# Side-chain swaps in a minibinder against UPF0102 protein BerOc1_01369

The binder covered a patch of BerOc1_01369, a UPF0102 protein from Desulfovibrionaceae, made of one helix face, the following loop with its tryptophan, and the start of a strand. All structures and binding outcomes here came from computation, and none was measured.

Target: MGFLTKLLSGRSKGGRPEHRGSPGEDAAAHHLKAQGYKVLDRNWRFHQWELDLVCRHRDTVVFVEVKTRRAGAMGAPGEALTRRKQARLIKAASHYLTAHDLWDEPCRFDLASVTDTGASLIVEIEENVFQLDGQRA

Starting binder: DDDEFYILLMALKQMVNEPDPKNYEITKKKIKQFKDRLDDADMSDDLDDEIKKDFKKVLKKFEKKVKKKEKKKK

Here is the predicted structure of the unmutated complex.
Amino acid sequence: MGFLTKLLSGRSKGGRPEHRGSPGEDAAAHHLKAQGYKVLDRNWRFHQWELDLVCRHRDTVVFVEVKTRRAGAMGAPGEALTRRKQARLIKAASHYLTAHDLWDEPCRFDLASVTDTGASLIVEIEENVFQLDGQRA
Amino acid sequence: DDDEFYILLMALKQMVNEPDPKNYEITKKKIKQFKDRLDDADMSDDLDDEIKKDFKKVLKKFEKKVKKKEKKKK
Repeated sequence: MGFLTKLLSGRSKGGRPEHRGSPGEDAAAHHLKAQGYKVLDRNWRFHQWELDLVCRHRDTVVFVEVKTRRAGAMGAPGEALTRRKQARLIKAASHYLTAHDLWDEPCRFDLASVTDTGASLIVEIEENVFQLDGQRA
Repeated sequence: DDDEFYILLMALKQMVNEPDPKNYEITKKKIKQFKDRLDDADMSDDLDDEIKKDFKKVLKKFEKKVKKKEKKKK
């Protein structure tokens, strides 16, 4: 019952203890590990800021938003991240980079789409779901 | 309210990490405008001091890269 929590807890470095993840987040984390990612934090919270997964892939800090849906659900399309959601993720990520002194490291934002078929959880990763330039700021 | 500050900060970081010289002049202009607001406007109540400190570090690195690009232009 607490097996997964036990595996994840105690590895924290100046962060909060790891939470028991949802099945979708667990599936995303395991998929990412199999792809060579190192999971740095899960369900990171700082004041009102939240991040689902924070990983390192090669030299890059990767902020992964996890979306879970059931197979055959009428897609509200897994809508492209709204501007408001993008701003919230950017703010949360900025606080993470400051809290861990990671501003010198490259970073990106990925989307993990998790489809629940009833029999399995299918994870698809979309890398670099938005990029910024100073023109739009 | 502070969305613009965070978006600019992340954009600066991305340009420092993956320079694109085509956008340097536009970004430089936006940075100057924002710096003037930061010096004039008191954003301190809404912004964490550590975030502001890190903004200055990232900005300094970006400005160094711009200076390097202008030197290569010759």

The binder had 74 residues in three helices. On its first helix, Asp2 and Asp3 paired with target Lys91, Tyr6 lay against target Lys91, Ser94 and His95, and Leu9, Met10 and Lys13 met target Trp103. Its third helix also reached that tryptophan. Each mutant was compared with the parent, meaning the best design so far. Swaps always refer to binder residues.

## Lys30 to Ala

Predicted binding was far weaker. Lys30, on the second helix, had only grazed target Arg136, yet with alanine the model could not place the binder reliably. So faint a contact did not explain the loss.

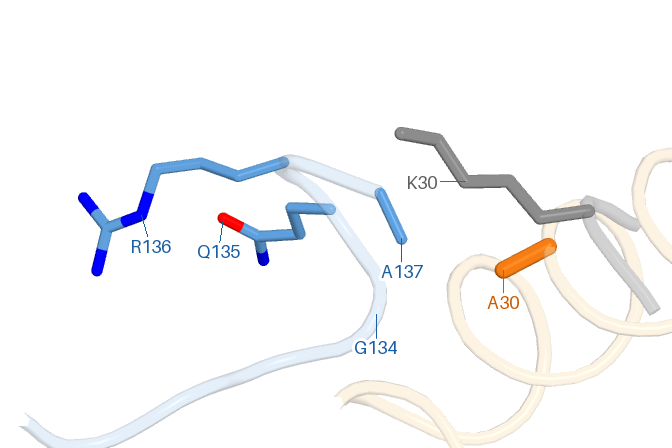
Lys30 to Ala, overlaid on the parent's pose near target Gln135 and Arg136, with the old side chain gray, the new one orange and target residues blue. Dashes in these pictures mark polar contacts in a single prediction; the text goes by what most predictions agree on, which may be fewer bonds.

## Gln14 to Phe

The prediction was essentially unchanged. Gln14, on the first helix, had hydrogen-bonded to the backbone of target Cys107, whereas phenylalanine rested against target Cys107, Phe109 and Leu132. The new nonpolar contact may have just offset the lost bond, and the parent stayed.

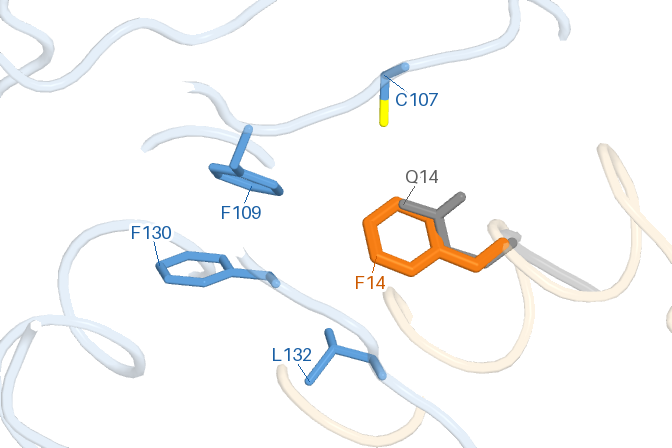
Gln14 to Phe beside target Cys107, Phe109 and Leu132.

## Leu9 to Trp and Ala11 to Ser

This first-helix mutant came out behind in the prediction. Trp9 touched target Trp103 as leucine had, while Ser11 lost alanine's contact with target Asp133. Binder Asn17 and Lys61 gained polar contacts, but binder Asp54 lost its hydrogen bonds to target Thr98 and Trp103. The larger ring may have disturbed the neighboring helix, though neither swap was tested alone.

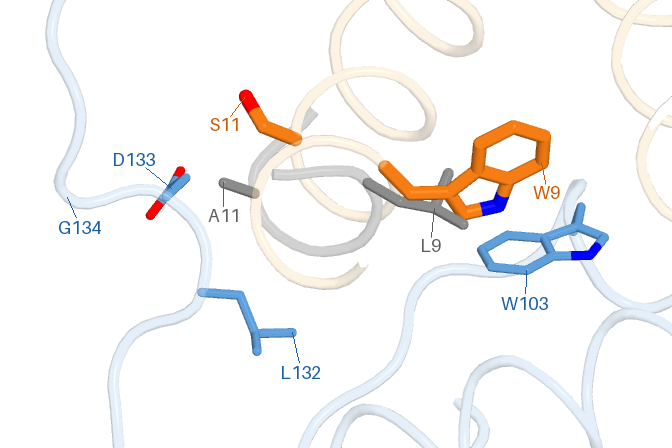
Leu9 to Trp and Ala11 to Ser, with target Trp103 and Asp133.

## Leu8 to Ile and Met15 to Gln

By the model, this mutant was less likely to bind. Position 8 had no lasting target contact with either residue. Gln15 gave up methionine's light touch on target Asp133, and binder Val58 left target Trp103. Isoleucine suits helices less well than leucine, so the cost may have arisen within the first helix.

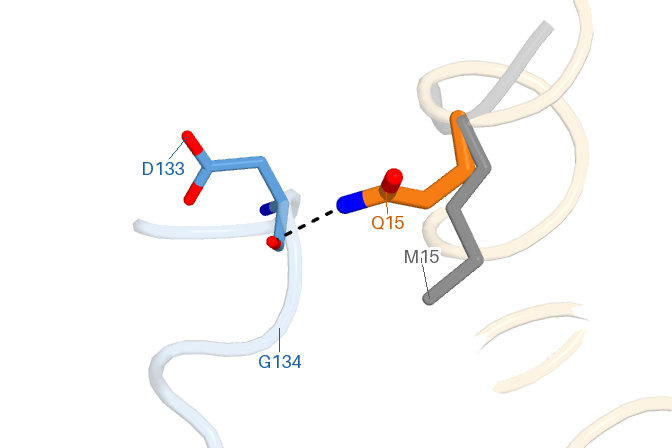
Met15 to Gln near target Asp133 and Gly134.

## Met15 to Gln and Thr27 to Trp

The mutant finished level with the parent in the prediction. Gln15 brushed target Leu132 and Asp133. Unlike threonine, Trp27 reached the target from the second helix, lying against Asp133 and Gly134 and hydrogen-bonding to the Asp133 backbone. These added contacts near the target's tail brought no net gain, and neither swap was kept.

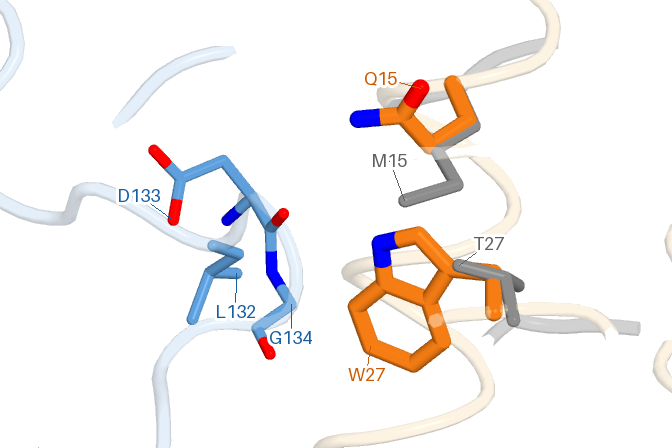
Thr27 to Trp and Met15 to Gln, with target Leu132, Asp133 and Gly134.

## Lys64 to Arg

Predicted binding held about steady. This third-helix swap preserved the positive charge, and neither side chain made a lasting target contact. Binder Lys30 picked up target Ala137, but the parent remained in place.

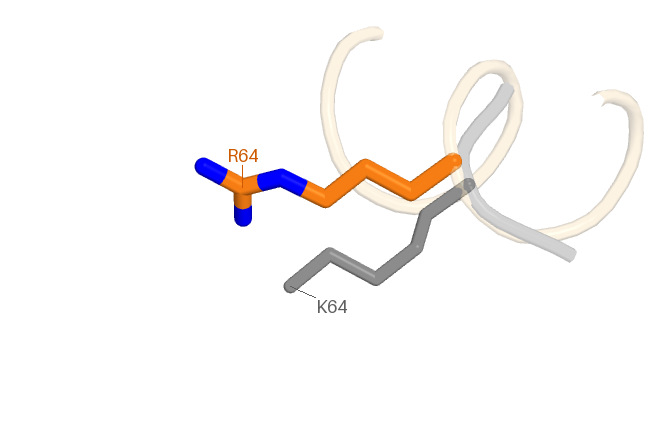
Lys64 to Arg, with no target residue close enough to draw.

## Lys30 to Tyr

The mutant fell far behind in the prediction. Where lysine had skimmed target Arg136, tyrosine settled against target Leu132 and Gly134, and the binder shifted. Binder Glu4 and Ile7 reached target Arg83, but Asp2 lost its salt bridge to target Lys91 and Tyr6 left target Ser94. The new contacts apparently did not make up for a poorer seat on the target helix.

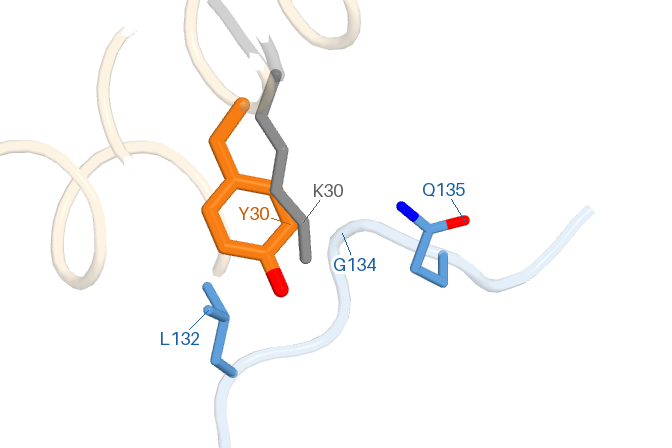
Lys30 to Tyr near target Leu132 and Gly134, with the old binder overlaid on the new pose.

## Tyr6 to Gln and Lys13 to Gln

The model rated this mutant far less likely to bind and found no dependable pose. Tyr6 had covered part of the target helix and hydrogen-bonded to its His95. Lys13 had lain along target Leu97, Trp103 and Cys107, bonding to the backbone of Trp103 and Glu105. Two well-connected residues changed together, so the blame could not be divided.

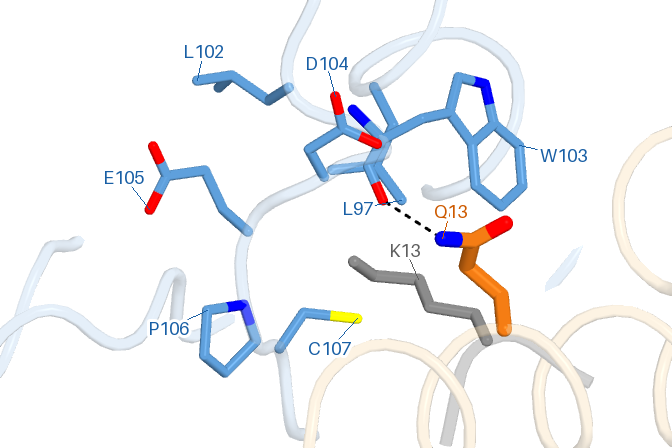
Lys13 to Gln beside target Leu97, Trp103, Glu105 and Cys107.

## Lys13 to Ser and Gln14 to Phe

Predicted binding was stronger, and this mutant became the parent. Of lysine's contacts, Ser13 kept only the packing against target Trp103, while Phe14 again met target Cys107, Phe109 and Leu132. Binder Asn17 now hydrogen-bonded to the Trp103 backbone and leaned on target Glu105.

Phe14 alone had made little difference, so the gain needed the serine, although serine was never tried without it. The shorter side chain may have let Asn17 approach the loop and take over part of lysine's backbone bonding.

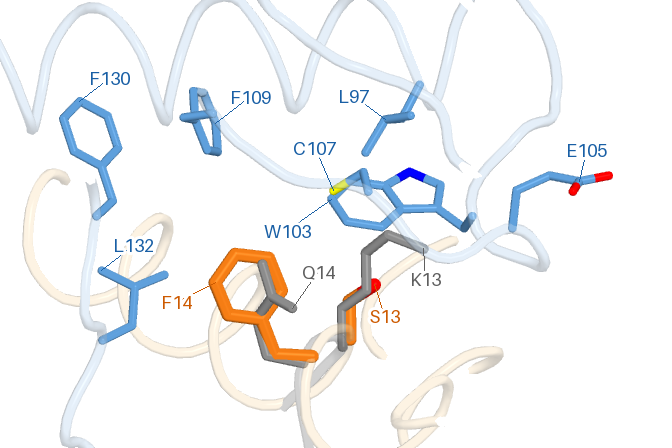
Lys13 to Ser and Gln14 to Phe, with target Trp103, Cys107, Phe109 and Leu132.

## Tyr6 to Glu and Met15 to Asn

Against the new parent, predicted binding was much weaker, with no trustworthy pose. Tyr6 had still rested on target Lys91, Ser94 and His95, and Met15 had touched target Gln135. Glutamate could in principle pair with Lys91, but it lacks a broad ring. Both mutants without Tyr6 fared badly, suggesting that the ring mattered, though each carried a second swap.

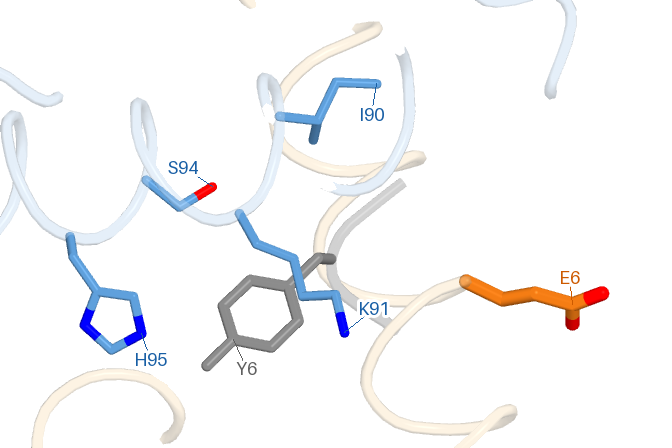
Tyr6 to Glu, overlaid on the parent's pose beside target Lys91, Ser94 and His95.

## Val58 to Ile

By the model, binding was about as likely as before. Both side chains met target Trp103 from the third helix. There seemed to be room for an extra carbon but no reward for it, and valine stayed.

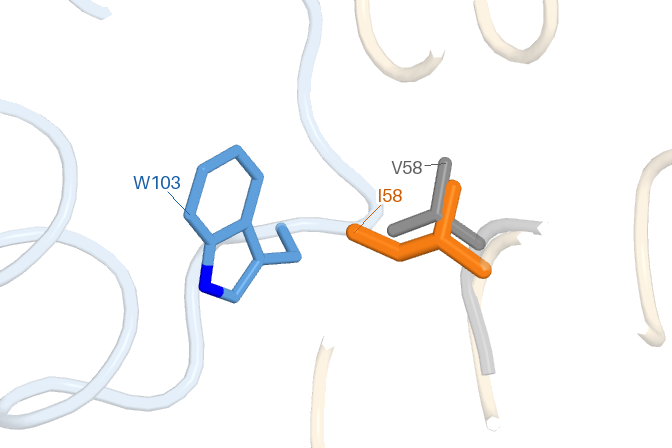
Val58 to Ile against target Trp103.

## Ser13 to Trp

This mutant came out far behind in the prediction, and its placement was uncertain. Serine had sat directly against target Trp103. Since the long, flexible lysine had also fitted here, the likely trouble was a wide, rigid ring crowding the target loop.

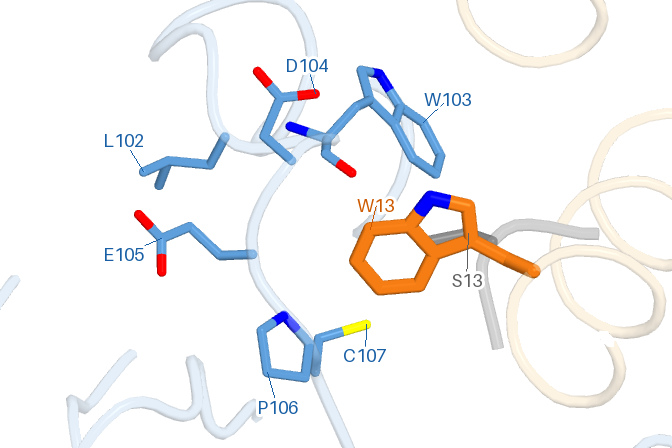
Ser13 to Trp, overlaid on the parent's pose by the target loop from Leu102 to Cys107.

## Leu9 to Lys and Tyr24 to Ile

Predicted binding became far weaker, and no convincing pose emerged. Leu9 had packed against target Trp103, while Tyr24, on the second helix, had no regular target contact. A charge may have been unwelcome in that nonpolar contact, but removing the tyrosine could also have unsettled the binder's fold.

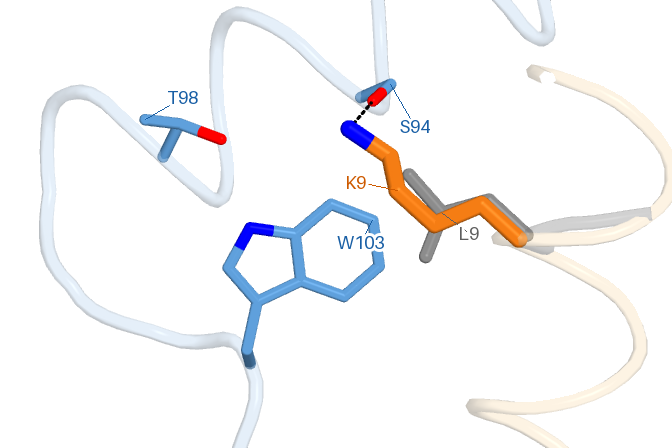
Leu9 to Lys near target Ser94, Thr98 and Trp103.

## Met10 to Ala and Ser13 to Gly

The mutant was much less likely to bind, according to the model, which could not settle on a pose. Met10 had reached target Ile90, Trp103, Phe109 and Leu132, and Ser13 had touched Trp103. Alanine probably left a hydrophobic hollow unfilled, and glycine tends to loosen a helix. Either could have contributed.

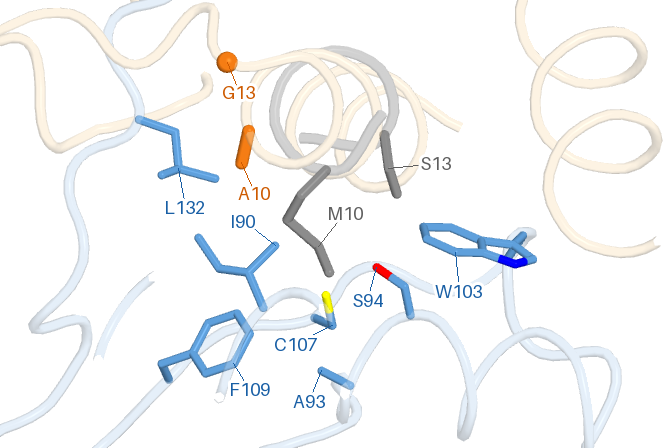
Met10 to Ala and Ser13 to Gly, overlaid on the parent's pose with target Ile90, Trp103, Phe109 and Leu132.

## Lys30 to Ala in the Ser13 and Phe14 parent

The mutant came out ahead in the prediction and became the parent. Lys30 had grazed target Gly134, and alanine made no lasting contact, but the binder shifted. On its third helix, Lys61 formed a salt bridge with target Asp101, Phe62 met target Trp103, and Lys65 hydrogen-bonded to the backbone of target Asp104. Binder Ile51 left target Ser94 and His95, and Asp54 lost its bond to target Thr98.

The same swap had been very costly in the starting design. Its effect therefore depended on positions 13 and 14, perhaps because the revised first helix allowed the third to engage more of the target loop.

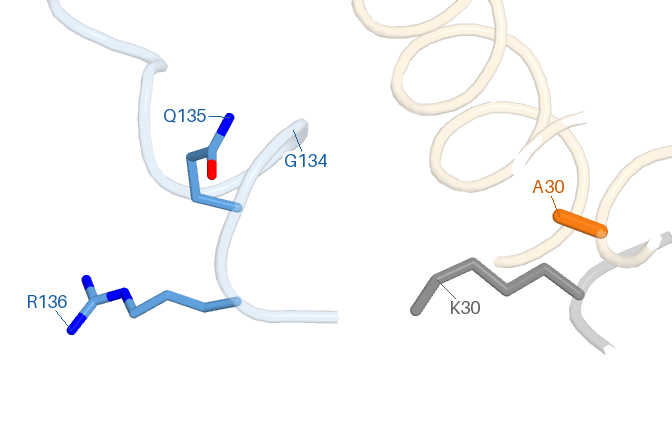
Lys30 to Ala near target Gly134, Gln135 and Arg136.

## Phe34 to Ala and Asp45 to Ala

Predicted binding was weaker. Neither Phe34, on the second helix, nor Asp45, in a loop, had held a target contact, and nor did the alanines. Binder Ile51 and Phe55 gained contacts, but Asp3, Phe14 and Asn17 lost theirs with target Ala87, Phe109 and Glu105, respectively. The effect was presumably indirect, perhaps through altered packing inside the binder.

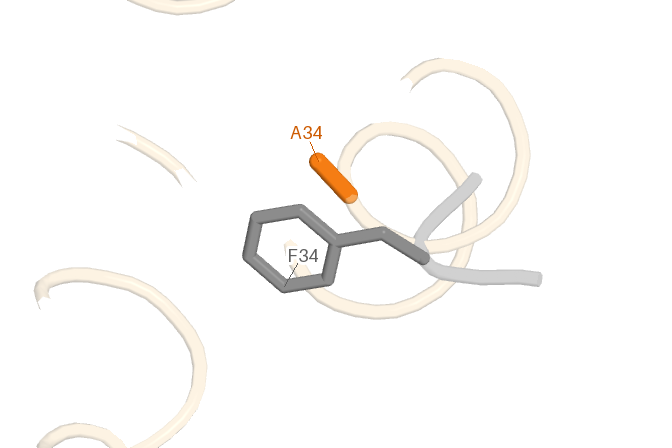
Phe34 to Ala, with no target residue near enough to draw.

## What the predictions favored

The best design carried Lys13 to Ser, Gln14 to Phe and Lys30 to Ala. It was far more likely to bind than the starting design, by the model, and its interface was predicted with confidence.

Final binder: DDDEFYILLMALSFMVNEPDPKNYEITKKAIKQFKDRLDDADMSDDLDDEIKKDFKKVLKKFEKKVKKKEKKKK

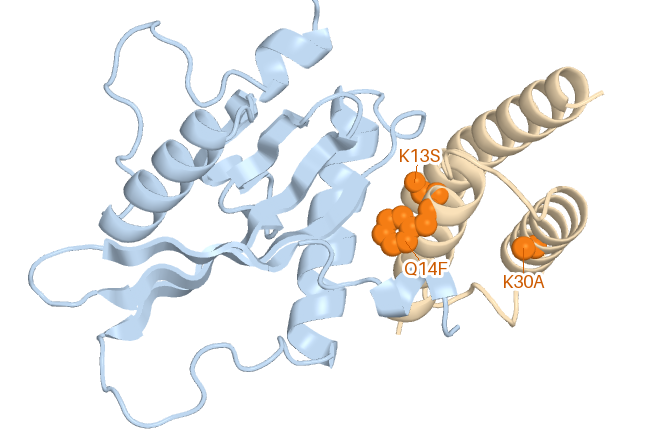
The final complex, with the target pale blue, the binder pale orange and the side chains changed from the start as orange spheres.

The predictions favored a binder that surrounded target Trp103, here with nonpolar Leu9, Met10, Val58 and Phe62 and the small Ser13. Met10 and Phe14 covered the hydrophobic patch of target Ile90, Cys107 and Phe109, although Phe14 brought a gain only alongside Ser13. On the target helix, the best design retained an aromatic Tyr6 against Ser94 and His95, with acidic Asp2 and Asp3 facing Lys91. The target loop took polar partners, binder Asn17 and Lys65 for its backbone and Lys61 for its Asp101.

The model disfavored a bulky ring at binder position 13 and, in the starting design, at position 30, where alanine helped only after positions 13 and 14 had changed. Paired swaps also argued, less conclusively, against replacing binder Tyr6, Leu9, Met10 or Phe34. Extra contacts with the target's tail earned nothing in the predictions, which favored a close fit around Trp103 and its loop.